Our target is a bacterial response regulator, with this sequence: MKKILIVDDSVSIANAMRRALESLRYEVETLHESATFFDGRVTAFDPDLLILDINMPRFDGFYVLEMAKKINTCPRAKFLMCSTKIFEQDLNRARSLGADDFLIKPFNAAELTAKISALIGPP

The starting binder is a nanobody, numbered sequentially along its chain: EVQLVESGGGLVQAGGSLRLSCVASGIITDDTLLAWYRQPPGNERDWVATIFRSRTVYADSVKGRFTVSRDNAKNTLYLQMNSLEPEDTATYYCWDPENRIWGQGTLVTVSS

Here is the predicted structure of the unmutated complex.
């Protein structure tokens, strides 16, 4: 069963995504405080996919992505970046830091599912 | 094997200051991510501060009062704690996520 970690400071958005993905038989966890990303719980969960919001307090999604790659936290995981604003600079930055794909809010369940299936396949 | 040893904890009055040290047995460089956490009595571990290269970030509850720094030549991470409050009472831990090593902690007690 494929494992997905949602990192987003918005509890309501993260829970909506969790419900949609759990209904599709993915194993899903959420993390709402990016500053705790590196305390061991993410490594213990060992996700196949990280859905990583960019705009978060303390550690934004670019910082988390850069640090996760540097310290090899989730070496087999795909990184799907998520944001309400997408400028070409953000896309280039995400790719240069090692992101696998990008998703713009708001999105529907079909858009979310298509991105996830393309990155990690079915559950 | 990499080990982290914290020191500098103790009893201090509210408004006082303490400087905690975390000595690593391995080499610390500017590319080494290190963090301070604390565990208040009866509570879970809370993130305090992180240092990586020239960037330092702090939890809102300690921002402006605590300063993290490091001395790579001594393989040591520091936490300068000023304007201490009773709510800062906790066991303070150093964390190295790359090696997945916690220190054994140093107790800070802030009396009113």
């Amino acid at each position: 069963m494929k494992k997905i970690l949602i990192v987003d400071d918005s509890v309501s958005i993260a829970n909506a995504m969790r419900r949609a993905l759990e209904s599709l038989r993915y194993e899903v966890e959420t993390l709402h405080e990016s500053a705790t990303f590196f305390d061991g719980r993410v490594t213990a969960f060992d996700p196949d996919l990280l859905i990583l919001d960019i705009n978060m307090p303390r550690f934004d999604g670019f910082y988390v992505l850069e640090m996760a790659k540097k310290i090899n936290t989730c070496p087999r995981a795909k990184f799907l970046m998520c944001s309400t604003k997408i400028f070409e600079q953000d896309l280039n930055r995400a790719r240069s830091l090692g992101a696998d794909d990008f998703l713009i809010k708001p999105f529907n369940a079909a858009e979310l599912t298509a991105k996830i299936s393309a990155l990690i396949g079915p559950p | 094997e990499v080990q982290l040893v914290e020191s500098g904890g103790g009893l201090v009055q509210a408004g006082g200051s303490l400087r905690l040290s975390c000595v690593a047995s391995g080499i610390i460089t500017d590319d080494t991510l290190l963090a301070w956490y604390r565990q208040p009595p009866g509570n879970e571990r809370d993130w305090v501060a992180t240092i990586f290269r020239s960037r330092t970030v702090y939890a809102d509850s300690v921002k402006g009062r605590f300063t993290v720094s490091r001395d790579n030549a001594k393989n040591t991470l520091y936490l300068q704690m000023n304007s201490l409050e009773p709510e800062d009472t906790a066991t303070y831990y150093c964390w190295d996520p790359e090696n997945r090593i916690w220190g054994q902690g140093t107790l800070v007690t802030v009396s009113s």

Every structure and binding effect here is computed, and none is measured.

We begin with W95N, in the binder's CDR3, which is predicted to weaken binding. The tryptophan lies against target D39 and hydrogen-bonds to the backbone of target F38. With asparagine the binder cannot be placed reliably, perhaps because so small a side chain cannot replace the ring.

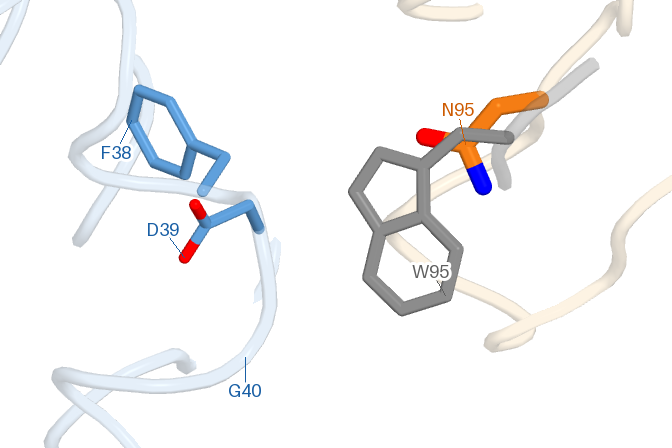
W95N beside target F38, D39 and G40, with the old side chain gray, the new one orange and target residues blue. Only one of the repeated predictions is pictured each time, with dashes for its possible hydrogen bonds; the text goes by what most predictions agree on, which may be fewer bonds.

Next comes T56I, in CDR2, which is expected to help. Neither threonine nor isoleucine keeps a steady contact with the target, so the contacts don't explain the gain. This variant becomes the parent sequence, the best design so far, on which we build.

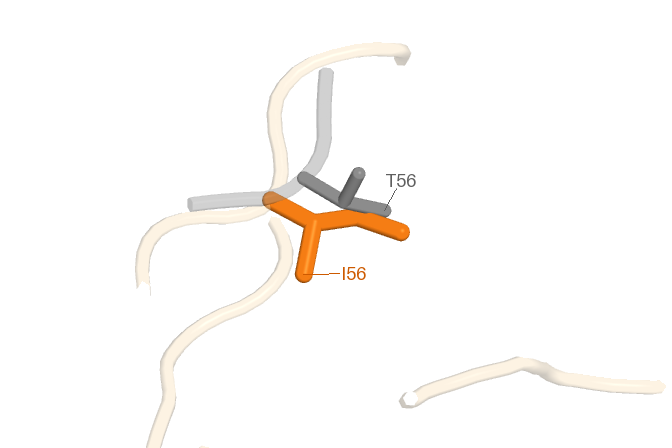
T56I, with no target residue near enough to draw.

F52M/S54T/P97M changes CDR2 and CDR3 together, and is expected to hurt. In the parent sequence, F52 rests on target Y63, M67 and K70, P97 rests on target F38 and I71, and S54 has no lasting contact. The variant has no dependable pose, and we cannot tell which swap is responsible. None is kept.

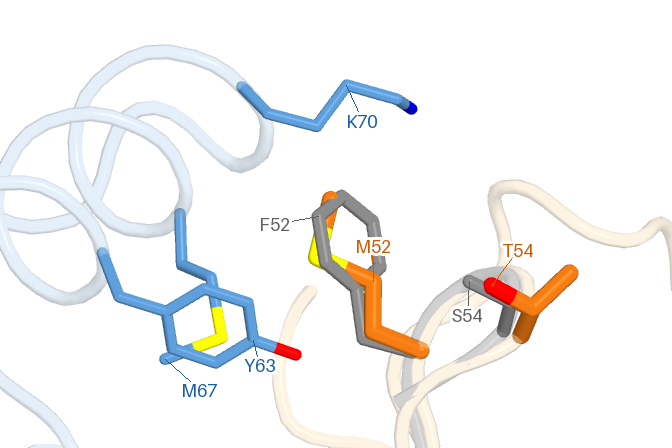
F52M and S54T laid onto the earlier pose, near target Y63, M67 and K70.

With Y58F, in CDR2, predicted binding is essentially unchanged. Either ring only grazes target R58, which suggests the hydroxyl contributes little. We keep the tyrosine.

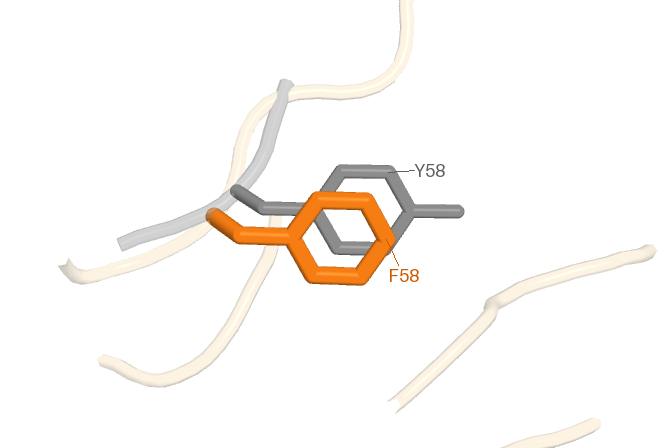
Y58F, with no target residue close enough to show.

Over in CDR3, E98L is predicted to weaken binding greatly. The glutamate lies against target I71, so leucine might seem a natural partner, yet the variant finds no convincing pose. In the starting design E98 also forms a salt bridge with target K70, so an acidic or polar side chain may suit this neighborhood better.

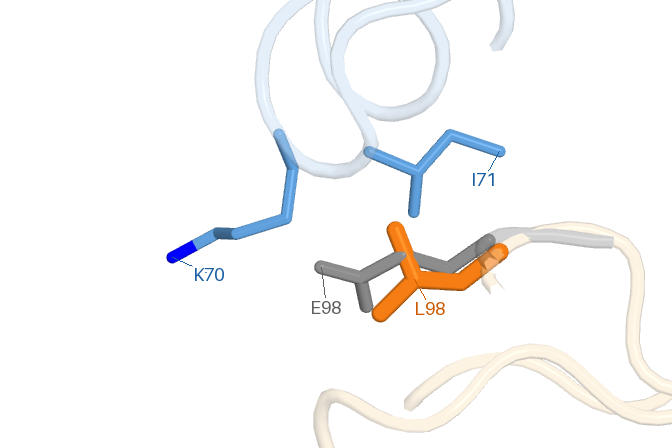
E98L beside target K70 and I71.

We return to position 95 with W95F, and the prediction is weaker binding. Phenylalanine still lies against target D39, but the hydrogen bond to the target's F38 backbone disappears, and binder P97 loses its contact with target I71. Tryptophan offers both a broad ring and a hydrogen-bond donor, a combination that both replacements lack and that probably matters here.

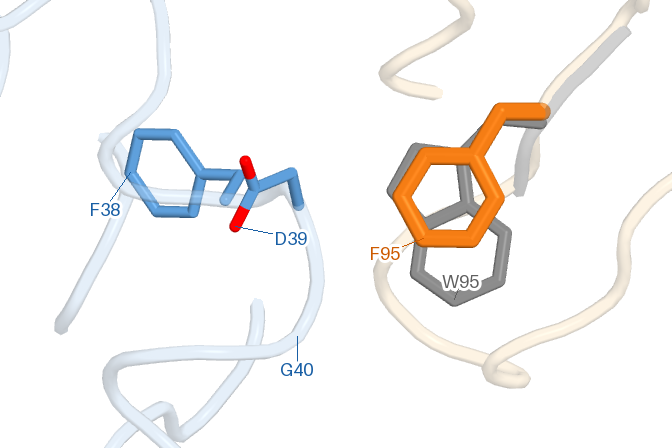
W95F beside target F38, D39 and G40.

In CDR1, T32D is expected neither to help nor to hurt. Neither residue engages the target steadily, so the new charge apparently has little to act on. The parent sequence stands.

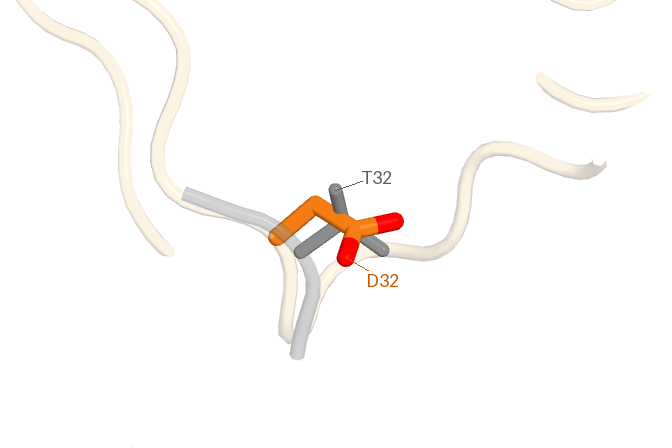
T32D, with no target residue within drawing range.

Now consider P97D, in CDR3, which is expected to hurt badly. Proline sits against the target's hydrophobic F38 and I71, and with aspartate no reliable pose emerges. A likely reason is the cost of stripping water from a carboxylate to put it beside nonpolar side chains.

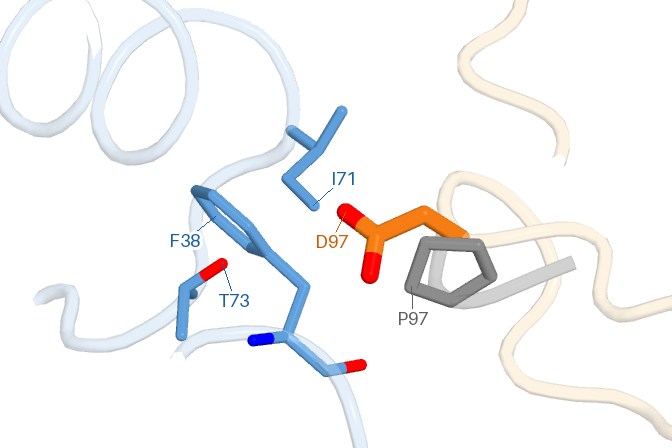
P97D laid onto the earlier pose, near target F38, I71 and T73.

F52M/V57G/Y58E, all in CDR2, is predicted to strengthen binding. Residue 52 keeps its contact with target M67 and trades Y63 and K70 for F59. Where valine 57 rested on target F59, glycine only brushes R58 and F59, and residue 58 still just grazes target R58. Elsewhere, binder W47 gains contact with target E33 and T36, and binder R55 with target F59. The loop may be settling differently, though no single swap can take the credit. All three enter the parent sequence.

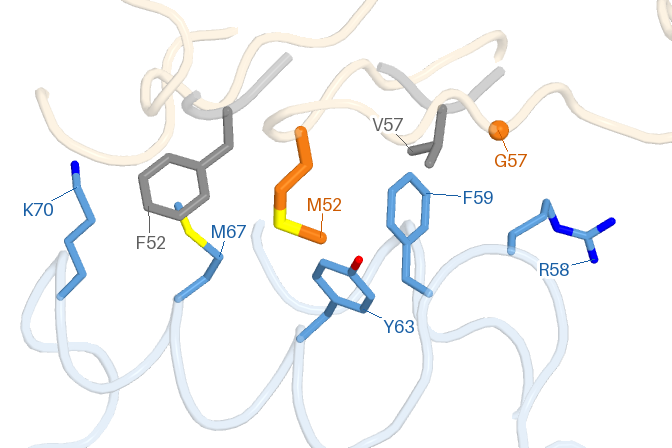
F52M and V57G among target R58, F59, Y63, M67 and K70.

R100T, in CDR3, leaves predicted binding about where it is. Arginine skims target T43 and N72, while threonine has no steady partner, so those glancing contacts seem to count for little. The swap is not carried forward.

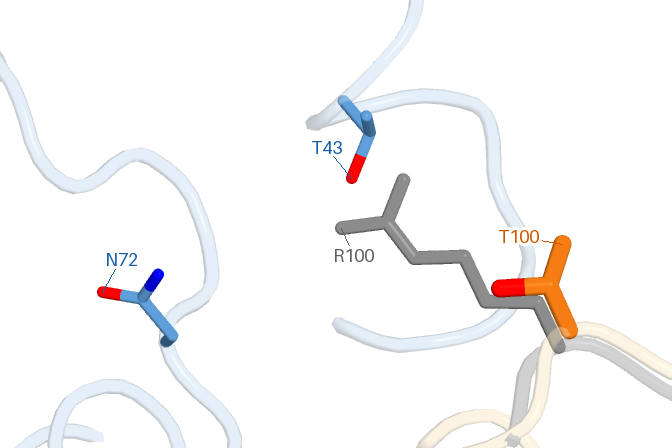
R100T near target T43 and N72.

Now we take P97M on its own, and it is expected to help. Methionine stays against target F38 but gives up I71, while binder L33 shifts from target F38 to I71. Binder M52 gains a backbone hydrogen bond with target Y63, and the salt bridge from binder E98 to target K70, present just before this swap, is lost. A flexible, nonpolar side chain plausibly suits the patch that disfavors aspartate. We keep it. Notice that the same swap belongs to an earlier unfavorable triple, on a different parent sequence: a group's result is no verdict on each member.

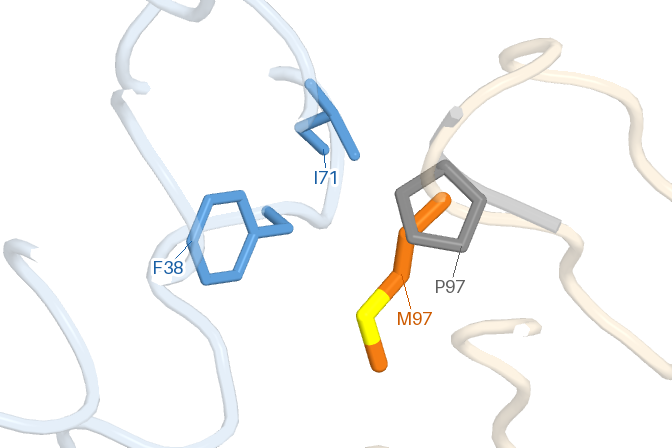
P97M beside target F38 and I71.

For L33K, in CDR1, the prediction is much weaker binding. Leucine lies against target M67 and I71, and the lysine variant cannot be positioned with any certainty. A long, positively charged side chain is probably hard to accommodate on that oily stretch of helix.

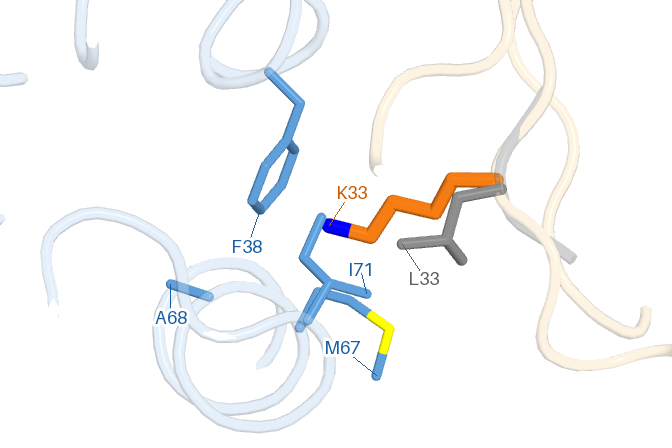
L33K laid onto the earlier pose, near target F38, M67, A68 and I71.

At the same position, L33S is predicted to strengthen binding. Serine loses target I71 and only brushes M67, but polar contacts appear elsewhere. Binder D31 exchanges packing against target K70 for a salt bridge, binder Y37 hydrogen-bonds to target D39, and binder S54 gains a backbone hydrogen bond with target Y63. So leucine's packing seems dispensable, and a small, neutral residue may let the surrounding surfaces fit better. Serine joins the parent sequence.

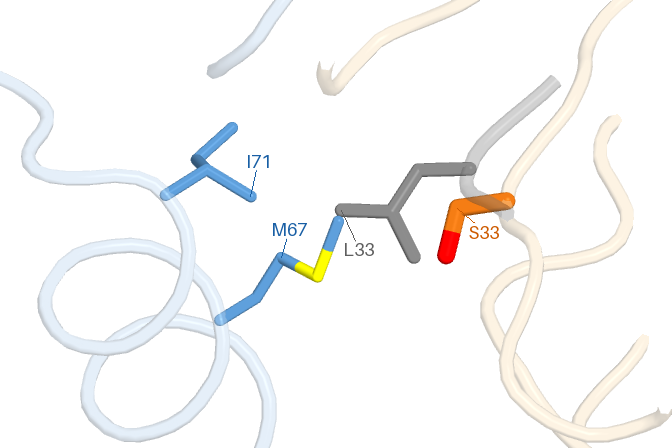
L33S beside target M67 and I71.

Back in CDR2, R55W is expected to hurt considerably. Arginine lies along target F59 and Y63, makes a backbone hydrogen bond with that tyrosine, and forms a salt bridge with target D60. Tryptophan yields no trustworthy pose. Its ring might look suited to aromatic neighbors, but it lacks arginine's charge and slender shape, and either could matter.

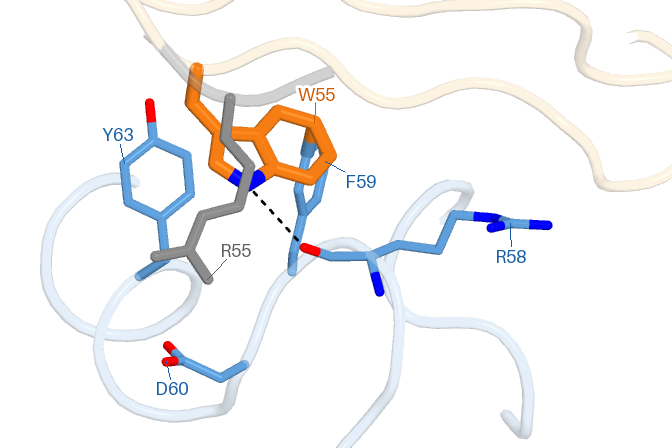
R55W among target R58, F59, D60 and Y63.

S54W/G57Q/W95I, spanning CDR2 and CDR3, is predicted to weaken binding sharply. In the parent sequence, S54 hydrogen-bonds to target Y63, G57 skims target R58 and F59, and W95 engages target F38 and D39. The variant adds bulk at two small residues, removes the ring at 95, and has no clear pose. Any of these swaps could contribute.

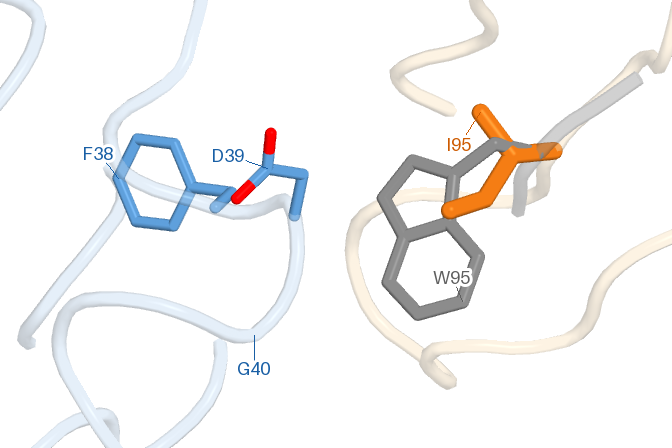
W95I laid onto the earlier pose, near target F38, D39 and G40.

G57T, in CDR2, is expected to hurt a great deal. The binder adopts a different pose, with threonine grazing target D39, whereas glycine sat near target R58 and F59. Earlier designs accommodate valine here, so a side chain is possible, but the present arrangement may depend on glycine's small size or backbone freedom.

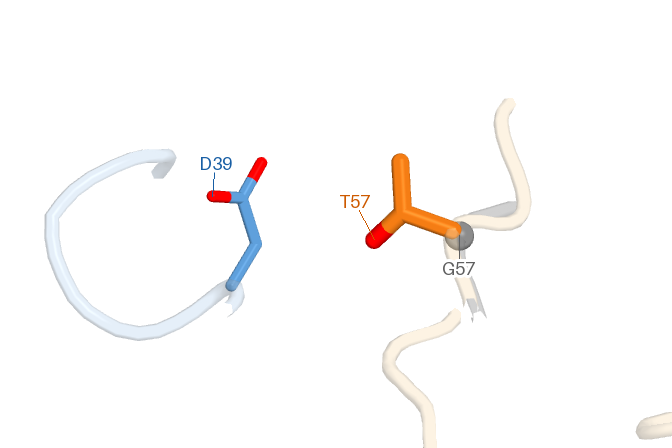
G57T near target D39, with the old binder laid onto the new pose.

With R55G, also in CDR2, binding is predicted to weaken greatly. Glycine removes the side chain that reaches target F59, Y63 and D60, and the binder's placement becomes uncertain. Since tryptophan also fares poorly, size alone is an unlikely explanation, and arginine's mix of reach and positive charge probably matters.

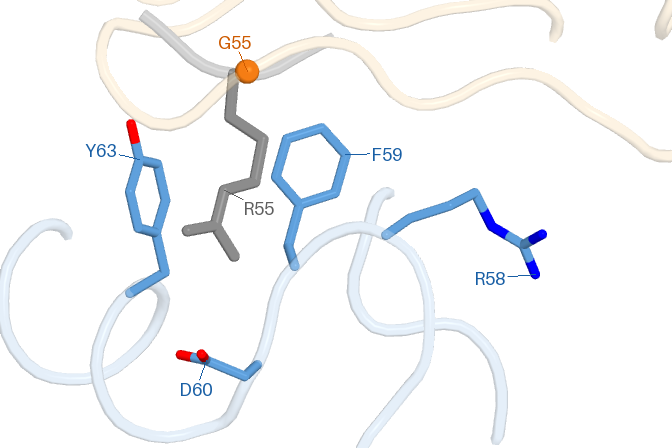
R55G laid onto the earlier pose, near target R58, F59, D60 and Y63.

The best design overall carries L33S/F52M/T56I/V57G/Y58E/P97M. It is predicted to bind far better than the starting nanobody, and its interface is modelled with confidence.

Here is its sequence: EVQLVESGGGLVQAGGSLRLSCVASGIITDDTSLAWYRQPPGNERDWVATIMRSRIGEADSVKGRFTVSRDNAKNTLYLQMNSLEPEDTATYYCWDMENRIWGQGTLVTVSS

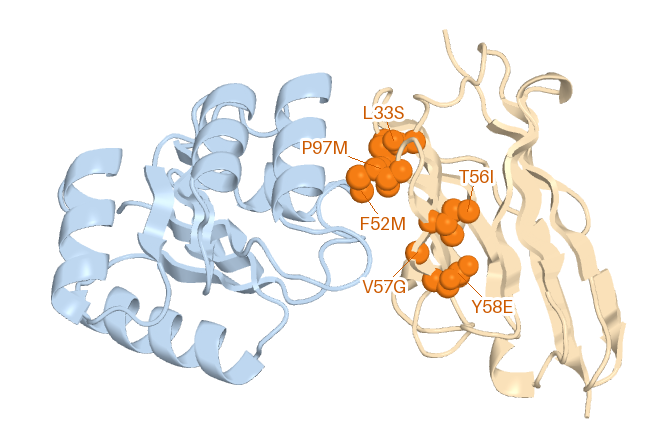
The whole final complex, with the target pale blue, the binder pale orange and side chains that differ from the start as orange spheres.

So what does this target want from a binder? Around its F38 and D39, the predictions favor tryptophan at binder position 95, for both packing and hydrogen bonding. Across its F38, F59, Y63 and M67, they favor flexible, nonpolar side chains: methionine at 97 and, with less direct support, at 52. They also favor arginine at 55, which lies along the target's aromatic rings and pairs with its D60, and glutamate over leucine at 98, beside its I71. Small residues complete the fit, with serine at 33 and glycine at 57.

Other binder residues support the modelled interface, although none is tested alone. D31 pairs with target K70, R53 with target E66, and the binder's own D60 with target R58. S54 hydrogen-bonds to target Y63, and T50 rests on target F59. From the framework, Y37 meets target D39, while W47 covers target E33, A35, T36 and R58.

The predictions disfavor aspartate at binder position 97 and lysine at 33, both charges beside the target's hydrophobic patch. They also disfavor shrinking W95, replacing R55, and putting threonine at 57. The designs they favor combine nonpolar packing on that patch with matched charges around it, and stay small where room appears to be limited.